# Minibinder variants against an Algoriphagus DUF4440 protein

The starting design was a helical minibinder of 81 residues, set against a DUF4440 domain-containing protein from Algoriphagus. Nothing was made or assayed: all structures and binding outcomes were computed.

Target sequence: MKLSLLLVFLFITNLAFSQSEKEVDEVLQKMRTALLTEDAATLRKLTSENLSYGHSAGTIENQEEFVAVFEAKNSDYQFWEVSDQTIAFHGKDLAIVRQNVKAEILSKLNGTTNSLNMGLMMIWVKERGEWKLLARQSFRYPQS

Starting binder sequence: SSEEEALARLRPLADEYQAIRAAARRRKSGGSSRAEAKARMDEILRRARALLEENGYPVTGDSPDDVRFAMVSLVLGGDYY

A model of the two together, with the target as the first chain:
């Protein structure tokens, strides 16, 4: 391979990687907004039909169960602050995403506000050209 | 308080529901044991619905998923998420 062809190949591969990171960041921002606005239709579009949505105390929801929470609107997400986000690609169609999250969620069931300080691990996969959340697990940080 | 009493009655239902659900996930096979687990979970949700109504919780929606969320999230609070 000529040196100029190698440099073009390396440039194209770096541009493709940058585009994939932008695409994943876009769906992460869309998901944050959908949580805050209780937009169940968007949450269904952003998640795989094979979703495994794990909560910190060990509840695991499938896609229908997860989306139903937002369709019913029994919770109200007050804020969802993301920090320390990382995106690690494994091939072109899988991303491991980690975030730290501080949030408050009002329960409409009893009027109690739940304060969260937790880590997230997420697996995003590209299904038919679209990034979808396949798995999510949260874990609570100790209170201090 | 009346909420403390309601949570005390909901907690064993939530615990059993979650335990049955976790056991069913590990097995993956169909058959009568799966049907028995589902029937027990449905009974738990019927009892939880009655407790939620008795105590005046304003649950939006009446599907099994709405009752499940209400039962489990009230018991776990912030630890649910």

The binder's first helix reached target Thr59, Ile60 and Glu65. Its third helix lay across the target helix bearing Glu65 and the loop bearing Leu109. Its tail, Gly78 to Tyr81, hydrogen-bonded to the target's strands and an adjoining loop. Each variant was built on the running best, initially this design.

1. R21F, R25V and Y80V changed the first helix and tail. Binder Arg21 had bonded to the target's Ile60 backbone and Glu65, Arg25 had rested on target Ile60, and Tyr80 had contacted target His55, Thr59 and Glu61. With these mutations, the complex was predicted to form far less readily. No reliable pose emerged. Losing both the Arg21 salt bridge and the Tyr80 hydrogen bond to target Glu61 may have been responsible.

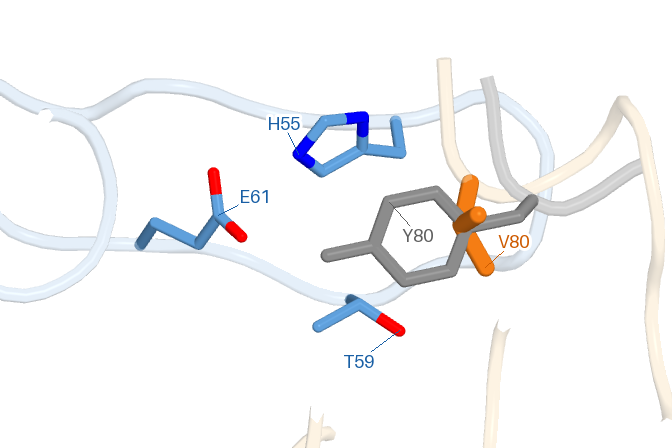
Y80V near target His55, Thr59 and Glu61, with the old side chain gray, the new one orange and target residues blue. Only one of the repeated predictions is pictured each time, with dashes for its possible hydrogen bonds; the description keeps to bonds found in a majority of the models.

2. D66L, Y80I and Y81W altered the third helix and both terminal tyrosines. Binder Asp66 had grazed target Ala68 and Ala72, Tyr80 had bonded to target Glu61, and Tyr81 had lain against target Ile105 and Leu116 while bonding to Ser75. With these in place, the modelled binder fell far short of the running best. Leu66 reached target Ala72 and Trp81 reached target Tyr77, but the bonds to Glu61 and Ser75 vanished, as did Ile80's packing with target His55. The added nonpolar contact apparently did not repay these losses.

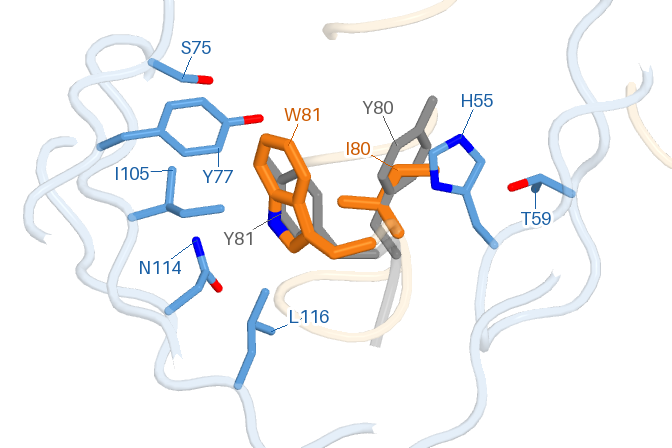
Y81W and Y80I among target His55, Thr59, Ser75, Tyr77, Ile105 and Leu116.

3. Q18Y, L74Y and Y80H introduced new aromatic rings. Binder Gln18 had hydrogen-bonded to target Thr59, Leu74 had sat against target Leu109 and Asn110, and Tyr80 had spanned target His55 and Glu61. The variant was expected to bind far less avidly than the running best. Its placement was uncertain, though the shorter histidine might have failed to reach target Glu61.

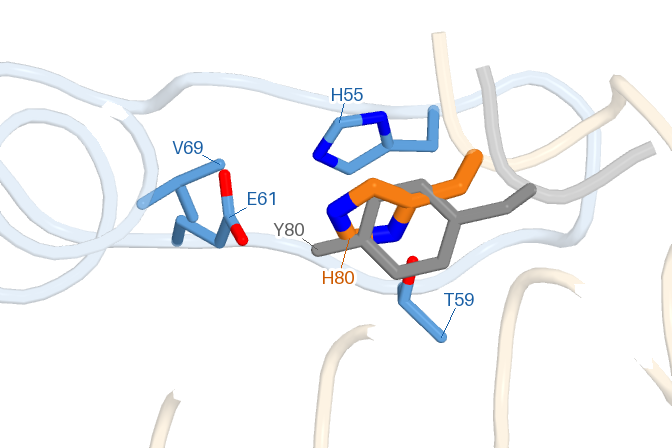
Y80H beside target His55, Thr59, Glu61 and Val69.

4. P58Y, D66E and G78D replaced binder Pro58, which had touched target Leu109, the lightly engaged Asp66, and Gly78, whose backbone had bonded to target Asn114 and Arg140. The mutations undermined the predicted interaction. Asp78 kept those bonds and added one to the target's Ser115 backbone, and Glu66 met target Ala72. However, Tyr58 only skimmed the target, and binder Val59 and Thr60 lost contacts, suggesting that removing the rigid proline unsettled their loop.

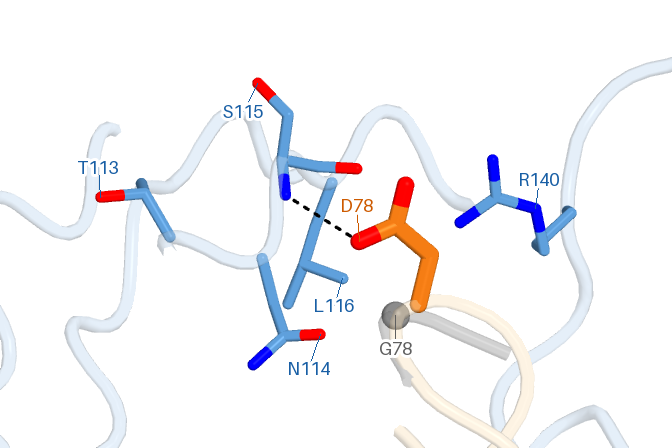
G78D near target Asn114, Ser115, Leu116 and Arg140.

5. E3F, R68I and Y80W replaced three polar contacts: binder Glu3 had bonded to target Asn110, and both Arg68 and Tyr80 to target Glu61. Against the target, the variant was computed to perform far worse than the running best. It had no dependable pose. Taking both partners from the target's Glu61 carboxylate was a plausible cause.

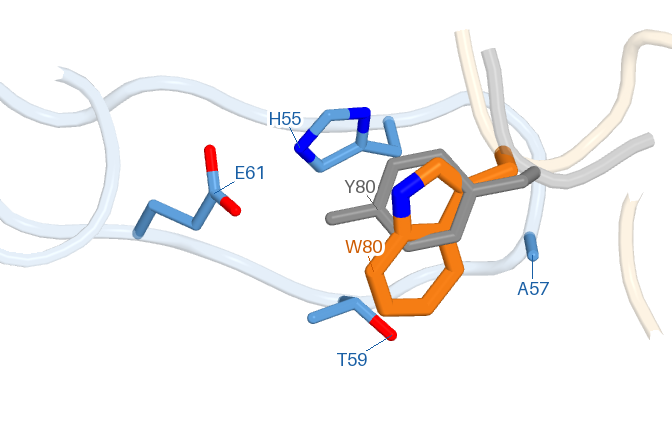
Y80W near target His55, Ala57, Thr59 and Glu61.

6. R21K, T60P and D65L changed binder Arg21, the partner of target Ile60 and Glu65; Thr60, which had contacted target Ala72 and Asn74; and Asp65, which had sat close to the like-charged target Glu65. The predicted binding call was essentially no change. Lys21 preserved the arginine's bonds, and Leu65 lay along target Glu64, Glu65 and Ala68, while Pro60 lost the hydrogen bonds to target Asn74. Relief of charge repulsion may have offset that loss. The mutations were not carried forward.

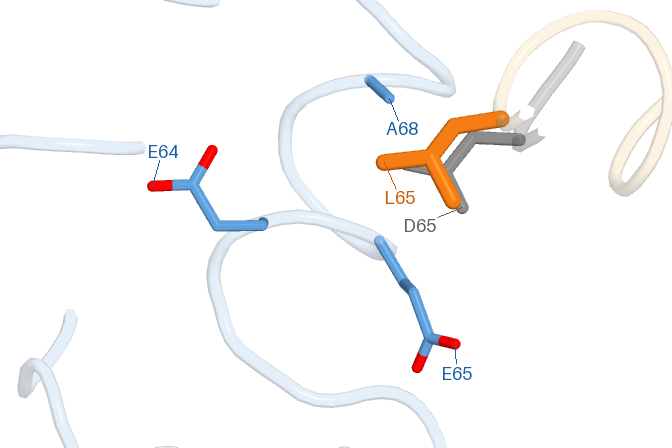
D65L beside target Glu64, Glu65 and Ala68.

7. V59I, F69L and S73A all bordered target Leu109. Binder Val59 had leaned on it, Ser73 had brushed it, and Phe69 had touched it along with target Val69 and Asn74. After these mutations, the complex was expected to form much less readily. No trustworthy pose was available to explain why such conservative changes cost so much.

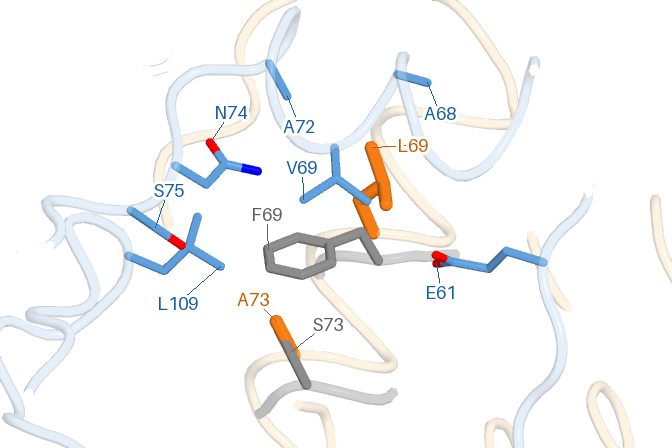
F69L and S73A near target Val69, Ala72, Asn74 and Leu109.

8. D65L, A70K and G78I replaced binder Asp65, beside target Glu65; Ala70, against target Leu109; and Gly78, bonded to target Asn114 and Arg140. With these in place, the binder was predicted to underperform the running best by a wide margin. Its position could not be resolved. Since D65L had been tolerated in variant 6, suspicion fell on a charge beside target Leu109 or a branched residue constraining the tail.

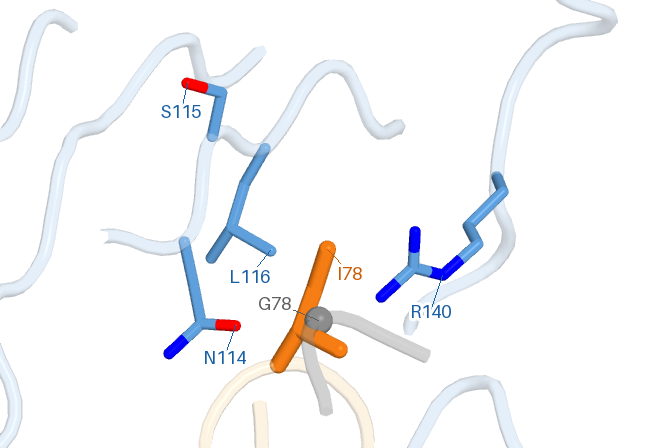
G78I near target Asn114, Ser115, Leu116 and Arg140.

9. R21Q, D65V and D79F each removed a charge. Binder Arg21 had paired with target Glu65, Asp65 had lain near that glutamate, and Asp79 had paired with target Arg140 while its backbone bonded to target Ser56 and Ala57. The variant was predicted to bind far less avidly than the running best. Gln21 kept only a hydrogen bond to target Glu65, and Val65 touched only target Ala68. Phe79 rested on target Arg140 but lost the Ser56 bond. Giving up both salt bridges and these backbone links probably outweighed the repulsion removed.

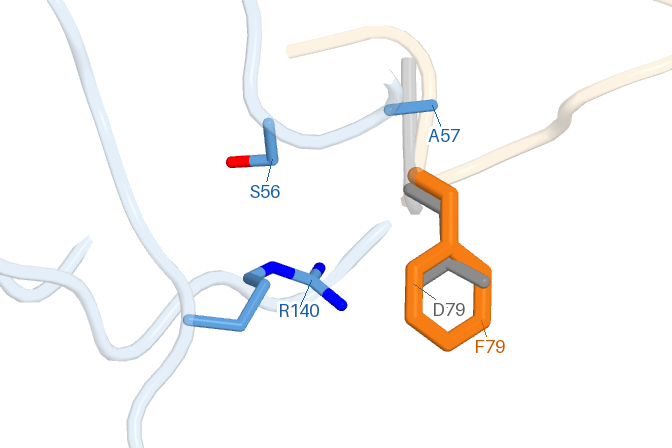
D79F beside target Ser56, Ala57 and Arg140.

10. E3K, L74A and Y80H changed binder Glu3 and Leu74, which had both met target Asn110, and Tyr80, which had bonded to target Glu61. The computed interaction was severely undermined, and no credible pose remained. Alanine probably covered less of the target loop than leucine. Y80H had also appeared in variant 3, but neither variant isolated it.

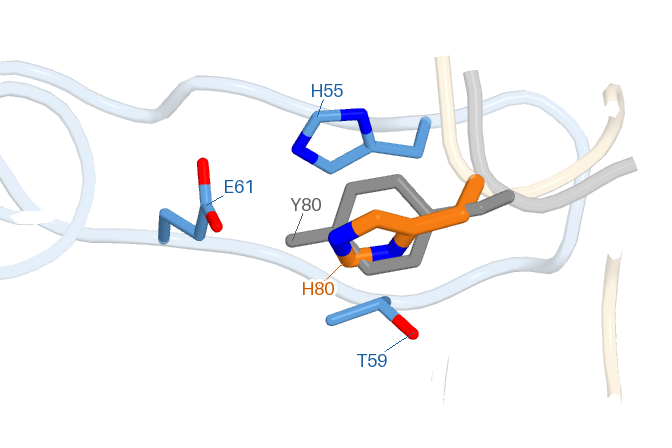
Y80H near target His55, Thr59 and Glu61.

11. V59W, A70L and Y81S enlarged binder Val59 and Ala70, both against target Leu109, and shortened Tyr81, which had lain on target Ile105 and Leu116. The variant's predicted performance was far worse than that of the running best. With no settled pose, crowding at target Leu109 and a vacated nonpolar site at the tail were only possible explanations.

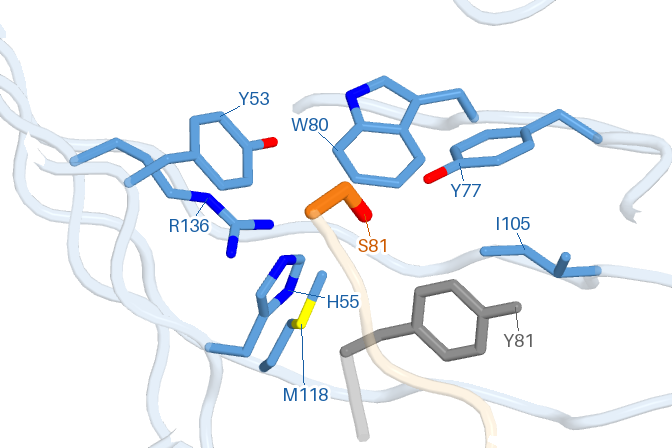
Y81S, laid onto the earlier design's pose, near target His55, Tyr77, Ile105, Met118 and Arg136.

12. D65L, D66Y and F69H all fell in the third helix. Binder Asp65 had faced target Glu65, Asp66 had scarcely reached target Ala68 and Ala72, and Phe69 had contacted target Val69, Asn74 and Leu109. The predicted binding call was a gain, and the variant became the running best. Leu65 lay along target Glu64, Glu65 and Ala68. Tyr66 covered target Ala68, Glu71 and Ala72 and hydrogen-bonded to Glu71, while His69 kept only target Val69. Replacing two acids with larger neutral side chains likely suited this acidic, alanine-bearing helix, despite lost contacts at binder Val59 and Thr60.

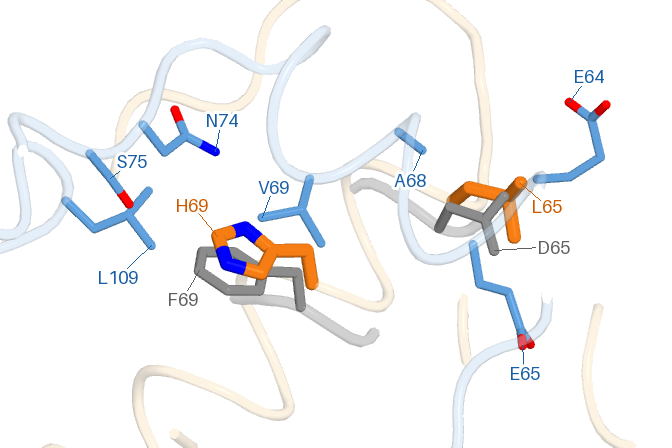
D65L and F69H near target Glu64, Glu65, Ala68, Val69, Asn74 and Leu109.

13. Q18E, R21K and S63N changed binder Gln18, hydrogen-bonded to target Thr59; Arg21, bonded to target Ile60 and Glu65; and Ser63, which had no lasting contact. With these mutations, the complex was predicted to form more readily, and all three were carried forward. Lys21 kept the arginine's bonds and also lay against target Glu65. Glu18 traded its hydrogen bond for packing on target Thr59, and Asn63 grazed target Ala68 and Glu71. These small shifts did not clearly explain the gain.

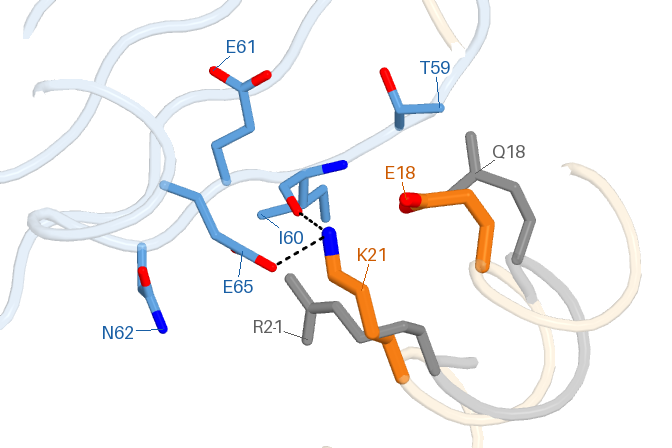
R21K and Q18E near target Thr59, Ile60, Glu61 and Glu65.

14. R25T, N63D and L76I replaced binder Arg25, resting on target Ile60; Asn63, at the edge of target Glu71; and Leu76, against target Ala57. With these in place, the modelled binder underperformed the running best. Ile76 retained its contact, but Thr25 no longer reached the target and Asp63 brought negative charge near target Glu71. The lost packing and new repulsion probably outweighed fresh hydrogen bonds from binder Glu18 and Arg68 to target Thr59.

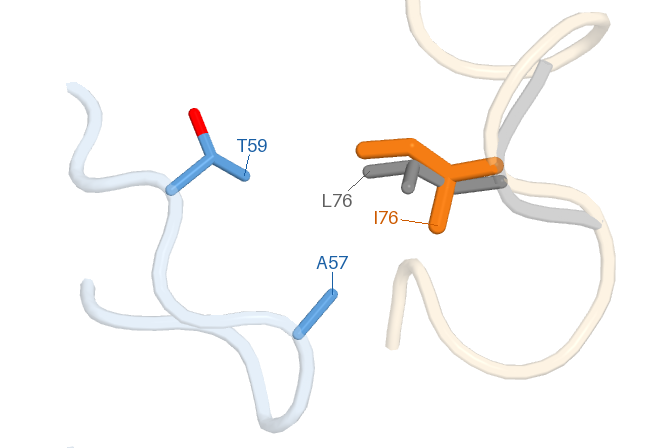
L76I beside target Ala57 and Thr59.

15. E18W, Y57S and Y81F changed binder Glu18, against target Thr59; Tyr57, against target Leu109 and Asn110; and Tyr81, against target Ile105, Asn114 and Leu116. The variant was expected to bind less avidly than the running best. Trp18 and Phe81 kept their packing, though Phe81 lost a backbone bond to target Ser56. Ser57 bonded to the target's Leu109 backbone, which perhaps could not replace a ring covering that loop.

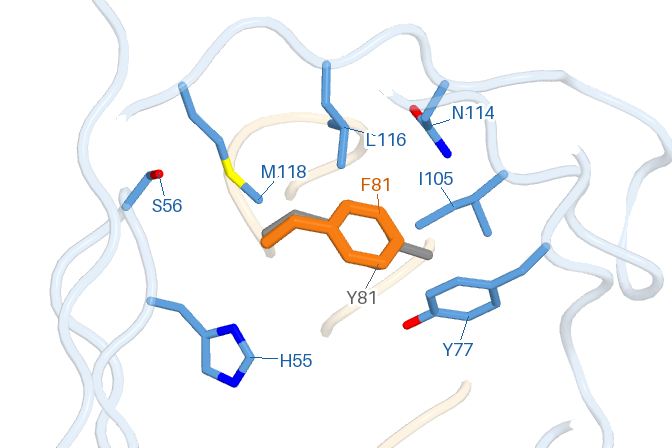
Y81F among target His55, Ser56, Tyr77, Ile105, Asn114 and Leu116.

16. Y57K, R68I and A70V replaced binder Tyr57 and Ala70, both touching target Leu109, and Arg68, salt-bridged to target Glu61. The mutations greatly undermined the predicted interaction. Val70 held its contact, Lys57 exchanged packing for a bond to the target's Leu109 backbone, and Ile68 only brushed target Glu65. Binder Glu3 and Leu74 also lost target Asn110. The missing salt bridge and a looser hold on the loop were the likely costs.

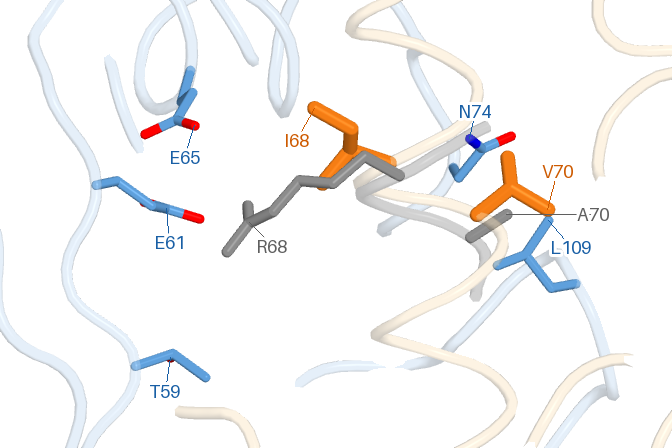
R68I and A70V near target Thr59, Glu61, Glu65, Asn74 and Leu109.

17. E18Y, G78K and Y81W enlarged binder Glu18, against target Thr59; Gly78, bonded to target Asn114 and Arg140; and Tyr81, against target Ile105, Asn114 and Leu116. The variant was computed to perform worse than the running best. Tyr18 and Lys78 kept the earlier contacts, and Lys78 added packing with target Asn114. Trp81 reached target Tyr77 but lost Asn114 and the Ser56 backbone bond. Binder Arg25 and Leu76 also disengaged, suggesting that the added bulk shifted the fit.

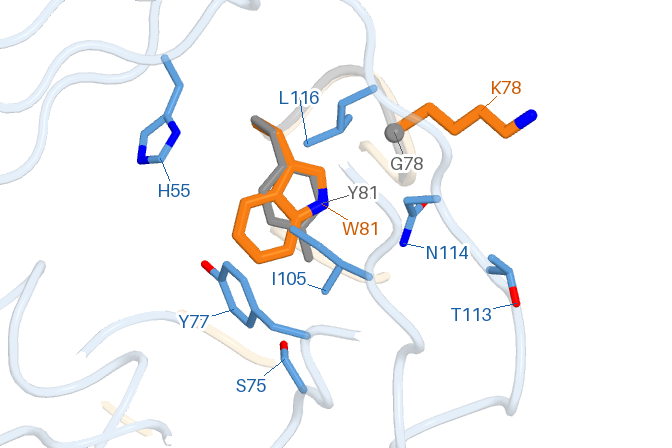
Y81W and G78K near target His55, Tyr77, Ile105, Asn114 and Leu116.

The best design overall was variant 13, carrying Q18E, R21K, S63N, D65L, D66Y and F69H. It was predicted to bind far better than the start, with a confidently modelled interface.

Final binder sequence: SSEEEALARLRPLADEYEAIKAAARRRKSGGSSRAEAKARMDEILRRARALLEENGYPVTGDNPLYVRHAMVSLVLGGDYY

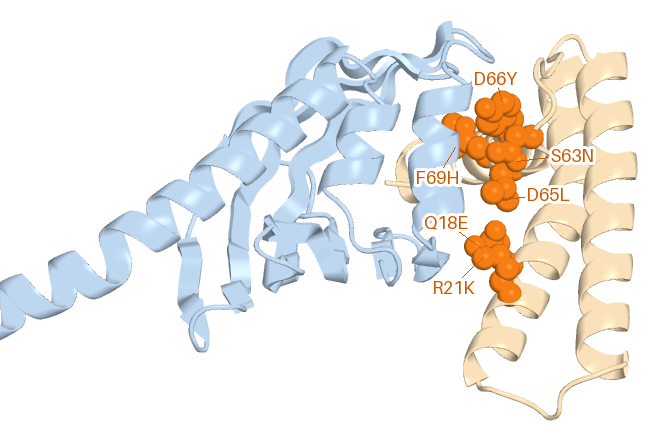
The final complex, with the target pale blue, the binder pale orange and side chains that differ from the start as orange spheres.

Because mutations always came in threes, the preferences at single positions remained inferences. The predictions favored keeping the binder's Gly78, Asp79, Tyr80 and Tyr81 tail, with its backbone bonded to the target, Tyr80 reaching target Glu61 and Tyr81 lying on target Ile105 and Leu116. Every variant that altered this tail was predicted to bind worse. They also favored positive side chains at binder positions 21 and 68, facing target Glu65 and Glu61, and large neutral ones, Leu65 and Tyr66, along the target's acidic helix. Around target Leu109, they favored the binder's aromatic Tyr57, small Ala70 and nonpolar Leu74. The changes to avoid were acids close to target Glu65 or Glu71, loss of the salt bridges to target Glu61 and Glu65, and extra bulk in the tail.